# Shaping an antibody interface against a lipocalin-like protein

The target was a lipocalin-like domain-containing protein from Bacteroidota, and the sequence used may represent one domain of it.

Target sequence: MKVKSFYFIFISLPFLLTSCAQRLVGTWTVQKYENVSPGEKGVSVQNVGSISFDKNGTGQKEMNYTVLGVEKDDSTPFEWSATESYITIKSEDSDISKTWIYLENKNKSQKWKSTDGKNQVQTLELVKQ

The site lay mostly on β-strands and was rich in acidic side chains. The binder was an antibody Fv, with its VH and VL chains each numbered sequentially.

Starting design: VH: QVQLQESGPGLVKPSETLSLTCTVSGFSLTGTAIHWVRQAPGKGLEWLGVIYSKGYKNYNTPFTSRLTISVDTSKNQFSLKLSSVTAADTAVYYCARRRVGALEHWGQGTLVTVSS VL: EIVLTQSPDFQSVTPKEKVTITCRASQSVKRRLHWYQQKPDQSPKLLIKHAKYLESGIPSRFSGSGSGTDFTLTINSLEAEDAATYYCQQSRESPYTFGQGTKLEIK

This is the structural model for those sequences.
Amino acid sequence: MKVKSFYFIFISLPFLLTSCAQRLVGTWTVQKYENVSPGEKGVSVQNVGSISFDKNGTGQKEMNYTVLGVEKDDSTPFEWSATESYITIKSEDSDISKTWIYLENKNKSQKWKSTDGKNQVQTLELVKQ
Amino acid sequence: QVQLQESGPGLVKPSETLSLTCTVSGFSLTGTAIHWVRQAPGKGLEWLGVIYSKGYKNYNTPFTSRLTISVDTSKNQFSLKLSSVTAADTAVYYCARRRVGALEHWGQGTLVTVSS
Amino acid sequence: EIVLTQSPDFQSVTPKEKVTITCRASQSVKRRLHWYQQKPDQSPKLLIKHAKYLESGIPSRFSGSGSGTDFTLTINSLEAEDAATYYCQQSRESPYTFGQGTKLEIK
């Protein structure tokens, strides 16, 4: 079966923006990035940088911060897709390259969590610029 | 209209201190990293160091004893001082803004000649 | 310190030819490798970031590939304005070193 036109139809679907995905397009300040285990105080950093989402399913992020004197630079391009329930970020060599579930999904304010199956909860808090 | 502009004296005598200023505009300094890079005449690019707007810095190893990079966020200015200069420090000096890990915006560069 | 070695150092090329420049790192930089173009008496200009992502406003005849230690910049159909010196740079670890440069001239 060699039907290229069928491929064309399937490829166009990932680039259709729903109203929920349109909410994310633009540039967001990363106010907080947090990693917490149950029963323990976690690591939390504030004013981490920014994330920009483009309509074509790509984006760029600038995440630079220092934890106990150690510089962390997680600034990469990425690809993304979103539904009303979650957003998936794909980026090679990035700590936030994963699926995030919305705790808050508003036009100017976003709060996401991710769980990795090891009882750690990661949280991102974003405010639209 | 991101802009970076280096300024400083064109000529510095051996053993003295080279001082440069990078004035920036067109972007928020929050989360910003400014790199300094130099290029001796006819030679390649040499990375000198980086400073973040909050003051964290990192220098290339050969320069750790002579190089000071600083920031004045109220003036949108980044400064470089290199002490005890020799003819080997003659170069065009650039400041550059890091975006997404890469040096996306560069100043025009300023030539500093070290000569008696 | 991560050393980046470019090849070739110099190449004289005819317009419309495909040009390939390589950059080899002394240890893995994953994909944190960037390419710059510098024309005479000008500042460097970012072409490609993270091995393969073309910077906005850069012609599509430029492309990049690779990861780890071996990287390639390709110009698929060389134009006269592409005569310049090309540098790779790694941002995996400080110091954020550059390759020695590859100079392209037009025949």
């Amino acid at each position: 079966m060699k039907v290229k036109s069928f491929y064309f139809i399937f490829i166009s679907l990932p680039f259709l923006l729903t109203s929920c995905a349109q909410r994310l397009v633009g540039t967001w300040t990363v106010q907080k990035y947090e990693n917490v285990s149950p029963g323990e105080k976690g690591v939390s950093v504030q004013n981490v940088g920014s994330i920009s989402f483009d309509k074509n399913g790509t984006g760029q992020k600038e995440m630079n911060y220092t934890v106990l004197g150690v510089e962390k630079d997680d600034s990469t391009p990425f690809e993304w897709s979103a539904t009303e329930s979650y957003i998936t970020i794909k980026s090679e060599d990035s700590d936030i390259s994963k699926t995030w579930i919305y705790l808050e999904n508003k036009n100017k304010s976003q709060k996401w969590k991710s769980t990795d199956g090891k009882n750690q909860v990661q949280t991102l808090e974003l405010v639209k610029q | 209209q991101v802009q970076l502009q280096e300024s400083g004296p064109g000529l510095v005598k051996p053993s003295e201190t080279l001082s440069l200023t990078c004035t920036v505009s067109g972007f928020s300094l929050t989360g910003t990293a400014i790199h300094w890079v130099r290029q001796a005449p006819g030679k390649g690019l040499e990375w000198l160091g980086v400073i973040y707007s909050k003051g964290y810095k990192n220098y290339n190893t050969p320069f750790t004893s002579r190089l000071t990079i600083s920031v004045d966020t109220s003036k949108n200015q980044f400064s470089l001082k290199l002490s005890s200069v020799t003819a080997a420090d003659t170069a065009v000096y650039y400041c550059a803004r890091r975006r997404v890990g890469a040096l996306e915006h560069w100043g025009q560069g300023t030539l500093v000649t070290v000569s008696s | 310190e991560i050393v980046l070695t470019q090849s070739p150092d110099f190449q004289s090329v005819t317009p419309k030819e495909k040009v390939t420049i390589t950059c080899r790192a002394s240890q893995s930089v994953k994909r944190r490798l960037h390419w710059y173009q510098q024309k005479p008496d000008q500042s460097p200009k970012l072409l490609i970031k993270h091995a393969k992502y073309l910077e906005s406003g850069i012609p599509s005849r430029f492309s990049g590939s690779g990861s780890g230690t071996d990287f390639t910049l390709t110009i698929n159909s060389l134009e006269a304005e592409d005569a310049a010196t090309y540098y790779c740079q790694q941002s995996r670890e400080s110091p954020y070193t550059f390759g020695q440069g590859t100079k392209l001239e037009i025949k």

On the target, the strands presented the acids E62, E71, D73 and E79, the amides Q60 and N64, and a small packing surface at T76 and P77. A loop added E92 and D93. Below, binder residues carry a VH or VL label, and unlabeled residues belong to the target. All structures and binding effects were computed rather than measured, so experiments might disagree.

## Step 1: VL R31S

VL R31, in CDR-L1, lay against E92 and formed a salt bridge with it. For the change to serine, the predicted call was: better. This variant became the working design.

The serine still touched E92, which gained a hydrogen bond from framework residue VL S67. Farther away, VH R99 formed a salt bridge with E62, while VH Y52 lost its hydrogen bond to E71. The smaller side chain may have let the Fv settle differently, more than repaying the lost charge pair.

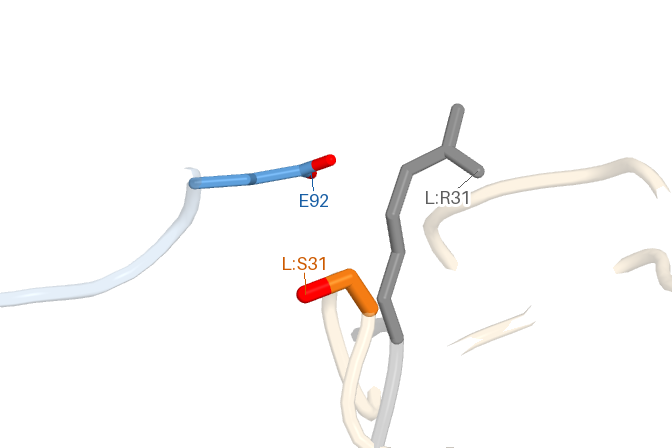
VL R31S beside target E92, with the old side chain in gray, the new one in orange and the target in blue. Dashes in these pictures mark polar contacts in a single prediction; some don't hold up in repeat predictions, and the text doesn't count them.

## Step 2: VH R99D and VL H50I

VH R99, in CDR-H3, paired with E62. VL H50, in CDR-L2, rested on T76 and P77 and hydrogen-bonded to the S75 backbone. With aspartate and isoleucine in their places, the binder's predicted hold was far weaker, and the working design was retained.

No reliable pose emerged. Aspartate might have been repelled by E62, and an isoleucine side chain cannot hydrogen-bond, but the two effects could not be separated.

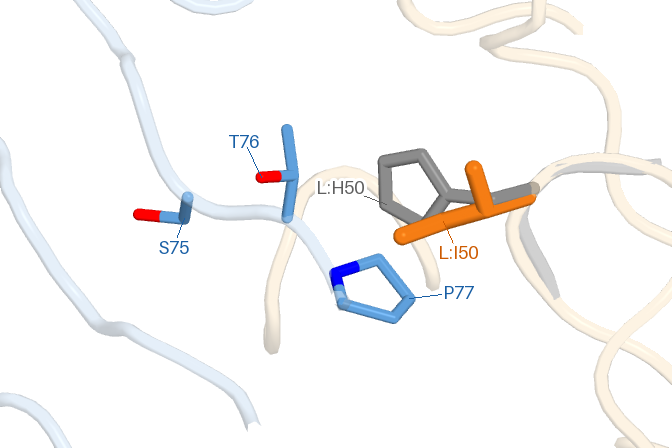
VL H50I, laid onto the earlier design's pose, near target S75, T76 and P77.

## Step 3: VH G31R and VH A33F

Two small CDR-H1 residues, neither in steady contact with the target, became arginine and phenylalanine. When the pair was modeled, the complex was stabilized, and both changes were carried forward.

VH R31 lay against V48 and hydrogen-bonded to the backbones of N47, V48 and N64, while VH F33 packed against N64. Arginine's long reach and multiple donors suit exposed backbone carbonyls, and an aromatic ring can lie against a flat amide. The enlarged interface probably explained the gain, though neither change was tested alone.

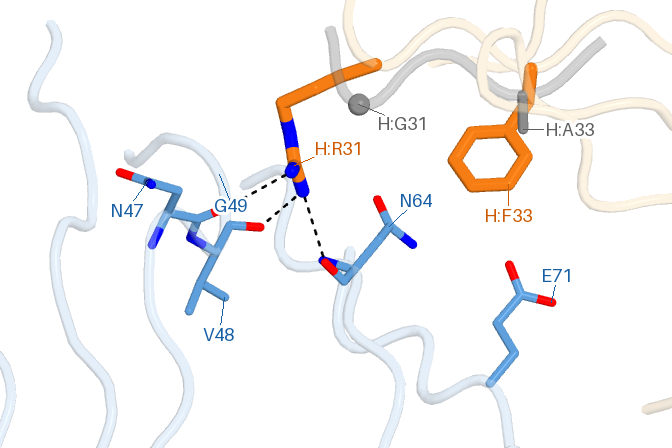
VH G31R and VH A33F with target N47, V48, G49, N64 and E71.

## Step 4: VH S53T

VH S53, in CDR-H2, had no lasting contact with the target. In terms of predicted binding, threonine was neither a gain nor a loss, so the working design kept serine.

Threonine found no partner either, and its extra methyl group apparently mattered little.

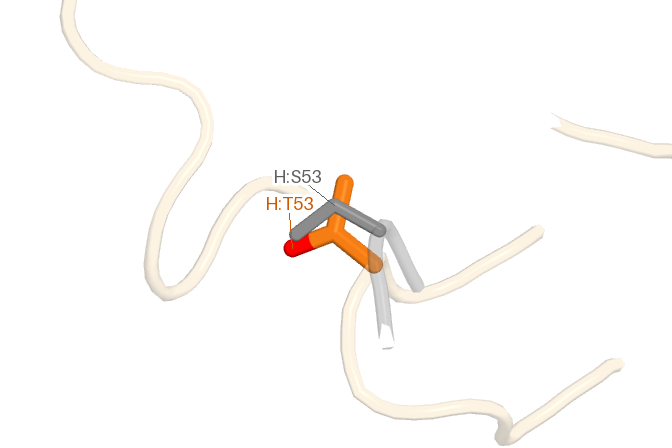
VH S53T, with no target residue close enough to be drawn.

## Step 5: VL S31Y and VL R32H

In CDR-L1, VL S31 touched E92, while VL R32 formed a salt bridge with D93 and hydrogen bonds to the backbones of D73 and D93. For tyrosine and histidine at these positions, the computed call was: far worse. Neither was kept.

The variant could not be placed on the target with confidence. Histidine is shorter than arginine and mostly neutral, so it probably could not maintain that network. Tyrosine's bulk may also have contributed.

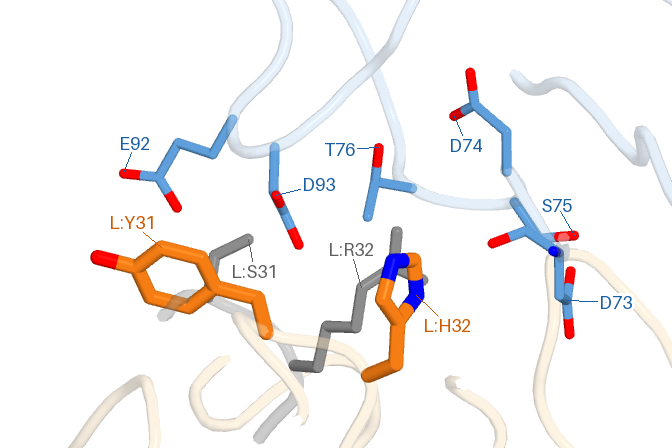
VL R32H and VL S31Y near target D73 to T76, E92 and D93.

## Step 6: VH S53T and VH R99H

Threonine again replaced the noncontacting VH S53, and histidine replaced VH R99, the salt-bridge partner of E62. In this variant, the modeled grip on the target was essentially unchanged, and the working design stood.

VH T53 made no steady contact, while VH H99 packed against E62. The salt bridge thus seemed dispensable, perhaps because ring packing compensated for it.

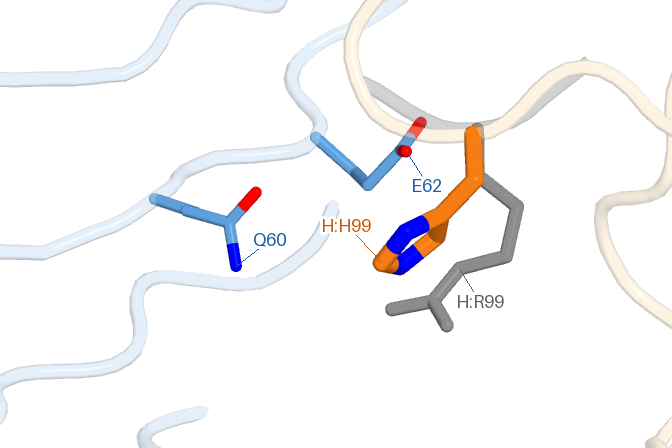
VH R99H beside target Q60 and E62.

## Step 7: VH V100H

VH V100, in CDR-H3, nestled against Q60, T76 and P77 and made a backbone hydrogen bond to E62. When histidine was modeled there, the complex was greatly destabilized, so valine stayed.

Histidine kept the backbone bond and both touched and hydrogen-bonded to Q60, but it no longer met T76 or P77. VL K49 lost its bond to Q60, and VH R31 lost its bonds to N47 and V48. The larger, polar ring probably fitted poorly in a space suited to compact valine. One new hydrogen bond can cost several existing interactions.

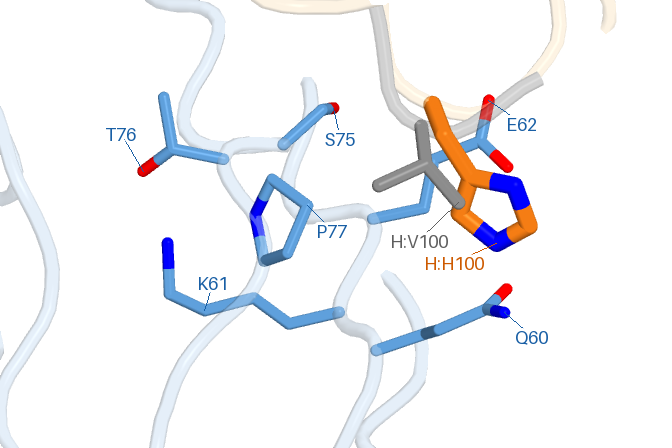
VH V100H among target Q60, K61, E62, S75, T76 and P77.

## Step 8: VH G101N and VL Y53T

VH G101, in CDR-H3, only grazed S75, and VL Y53, in CDR-L2, lay against P77. For expected binding, changing them to asparagine and threonine was a large setback, and the pair was discarded.

There was no trustworthy pose to inspect. Glycine may have provided room or a necessary backbone shape, and threonine lacks the aromatic face that packs well against proline. Either change could have been responsible.

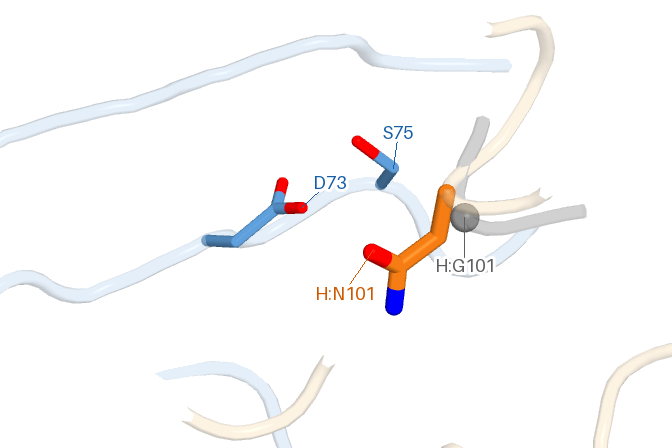
VH G101N near target D73 and S75.

## Step 9: VH R99Y and VL S31I

Tyrosine replaced VH R99, which paired with E62, and isoleucine replaced VL S31, which touched E92. The predicted verdict was: much worse. The working design remained as it was.

The tyrosine packed against E62, the isoleucine met T76 and E92, and VH Y56 reached T66. However, VH V100 lost its contacts with Q60 and T76 and its backbone bond to E62. Added bulk at one or both positions may have unseated this valine.

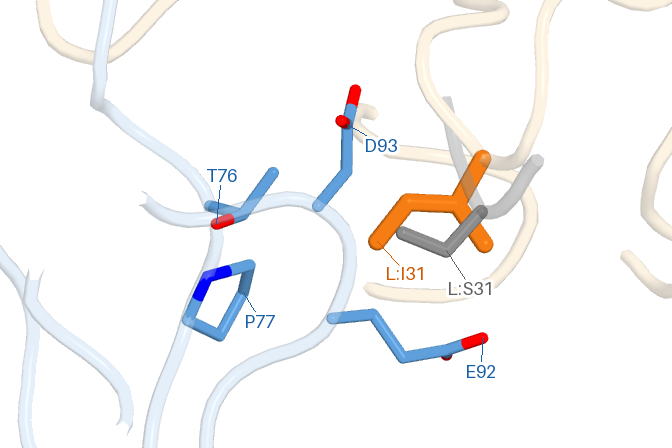
VL S31I with target T76, P77, E92 and D93.

## Step 10: VH S53T and VH Y56S

Both changes fell in CDR-H2, where VH S53 had no steady partner and VH Y56 leaned on E71. In this variant, the binder's computed hold was stronger, and both changes entered the working design.

VH S56 hydrogen-bonded to E71, VH V100 added packing against E62, and VH T53 remained without steady contact. Because VH S53T alone had been neutral in step 4, the serine likely supplied the gain. A short hydroxyl donor may have suited the carboxylate better than a bulky ring did.

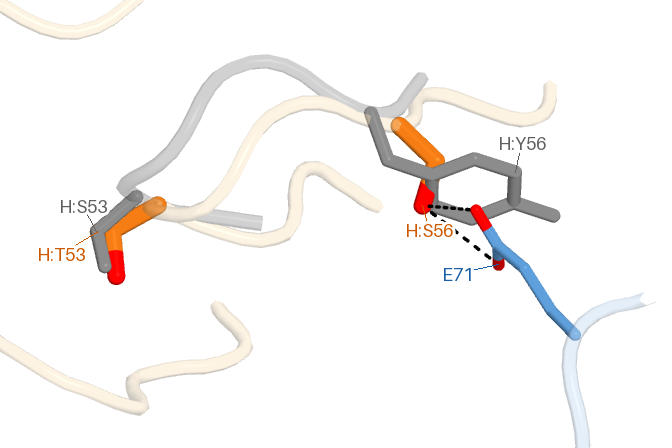
VH Y56S and VH S53T with target E71.

## Step 11: VH R99H

Histidine was now tried alone in place of VH R99, still paired with E62. When this was modeled, the complex was largely unaffected, and arginine was retained.

Packing again replaced the salt bridge, and VH R31 picked up a contact with G49. This supported the inference from step 6 that positive charge was optional here.

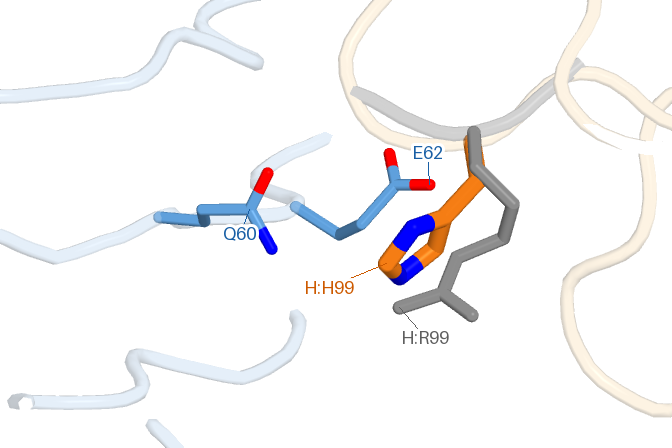
VH R99H alongside target Q60 and E62.

## Step 12: VL Y96R

VL Y96, in CDR-L3, made no persistent target contact. In predicted binding, arginine left the variant about level with the working design, and it was not adopted.

The arginine did not engage the target either. Even facing an acidic site, extra positive charge seemed to offer little without a partner in reach.

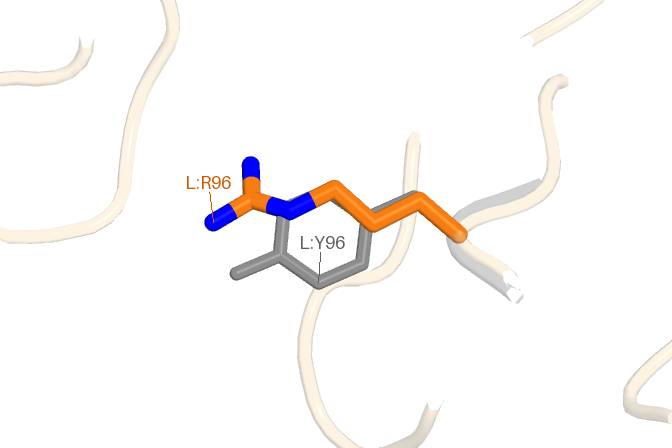
VL Y96R, with no target residue near enough to be shown.

## Step 13: VL K30H and VL Y53M

VL K30, in CDR-L1, rested against D93, and VL Y53 against P77. For histidine and methionine in their places, the modeled call was: far worse. Both changes were dropped.

Each new residue kept its predecessor's partner. VL S31 switched from packing against E92 to hydrogen-bonding with it, VL S67 lost its bond to E92, and VH R31 touched G49. These modest shifts did not explain so large a loss. Removing charge near the acidic loop, or the ring over P77, may have mattered.

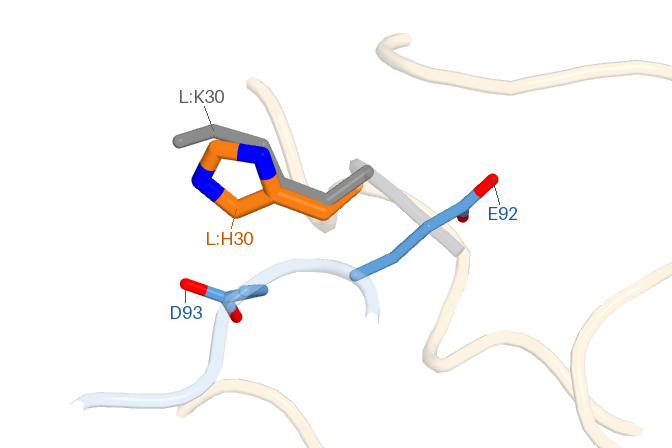
VL K30H near target E92 and D93.

## Step 14: VL S31I and VL K49H

VL S31 touched E92, and framework residue VL K49 hydrogen-bonded to Q60. With isoleucine and histidine there, the binder was predicted to hold far more weakly, so the working design stood.

Isoleucine still met E92, but histidine had no steady contact. VH V100 lost its packing and backbone bond with E62, and VH R31 traded its V48 backbone bond for contacts with N47 and G49. Histidine may have been too short to reach Q60. VL S31I had also accompanied a disturbed VH V100 in step 9, which made it a suspect, although it was never isolated.

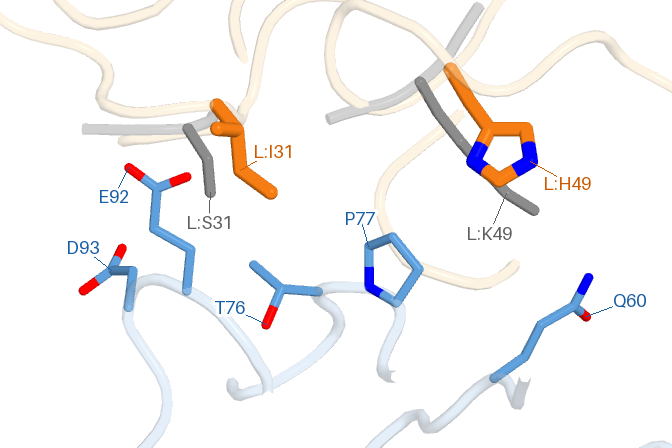
VL S31I and VL K49H with target Q60, T76, P77, E92 and D93.

## Step 15: VL S31R and VL R32Y

VL S31, beside E92, reverted to arginine, and tyrosine replaced VL R32, which held D93 and the D73 backbone. Modeling the pair strongly destabilized the complex, and neither change was kept.

The pose was too uncertain to assign contacts. As in step 5, losing VL R32 was a plausible cause, and an arginine next door did not rescue it. Step 1 suggested that the reversion carried its own cost.

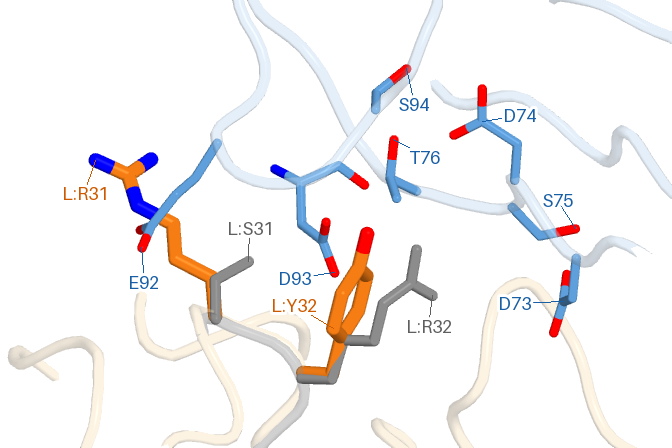
VL R32Y and VL S31R, laid onto the earlier design's pose, near target D73 to T76 and E92 to S94.

## The resulting design

The best design overall came from step 10 and carried VL R31S with VH G31R, VH A33F, VH S53T and VH Y56S. It was predicted to bind far better than the start, with a confidently modeled interface.

Final design: VH: QVQLQESGPGLVKPSETLSLTCTVSGFSLTRTFIHWVRQAPGKGLEWLGVIYTKGSKNYNTPFTSRLTISVDTSKNQFSLKLSSVTAADTAVYYCARRRVGALEHWGQGTLVTVSS VL: EIVLTQSPDFQSVTPKEKVTITCRASQSVKSRLHWYQQKPDQSPKLLIKHAKYLESGIPSRFSGSGSGTDFTLTINSLEAEDAATYYCQQSRESPYTFGQGTKLEIK

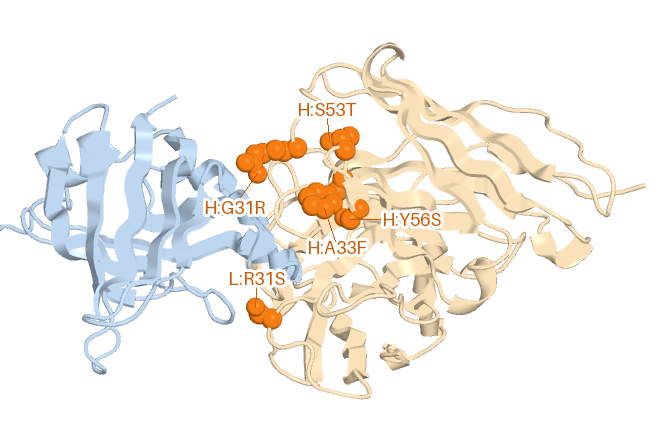
The final complex, with the target in pale blue, the binder in pale orange and side chains that differ from the start as orange spheres.

## What this target wanted from a binder

The predictions favored a compact hydrophobic residue at VH 100, seated against Q60, E62, T76 and P77. Around it, the rings of VL H50 and VL Y53 covered the T76 and P77 patch, and VL K49 reached Q60. Basic residues met particular acids: VL R32 paired with D93, VH R98 with D73 and VL K52 with E79, though the last two were never varied. At VH 99, either arginine or histidine served beside E62.

The models also favored small hydroxyl side chains at VL 31 and probably VH 56, facing E92 and E71. Arginine at VH 31 together with phenylalanine at VH 33 extended the interface over N47, V48 and N64.

The clearest thing to avoid was a larger polar ring at VH 100. Paired changes argued more tentatively against bulk at VL 31, aspartate or tyrosine at VH 99, and replacing VH G101, the CDR-L2 rings or the basic residues at VL 30, VL 32 and VL 49. Overall, predicted binding appeared to depend more on how each side chain fitted than on total positive charge.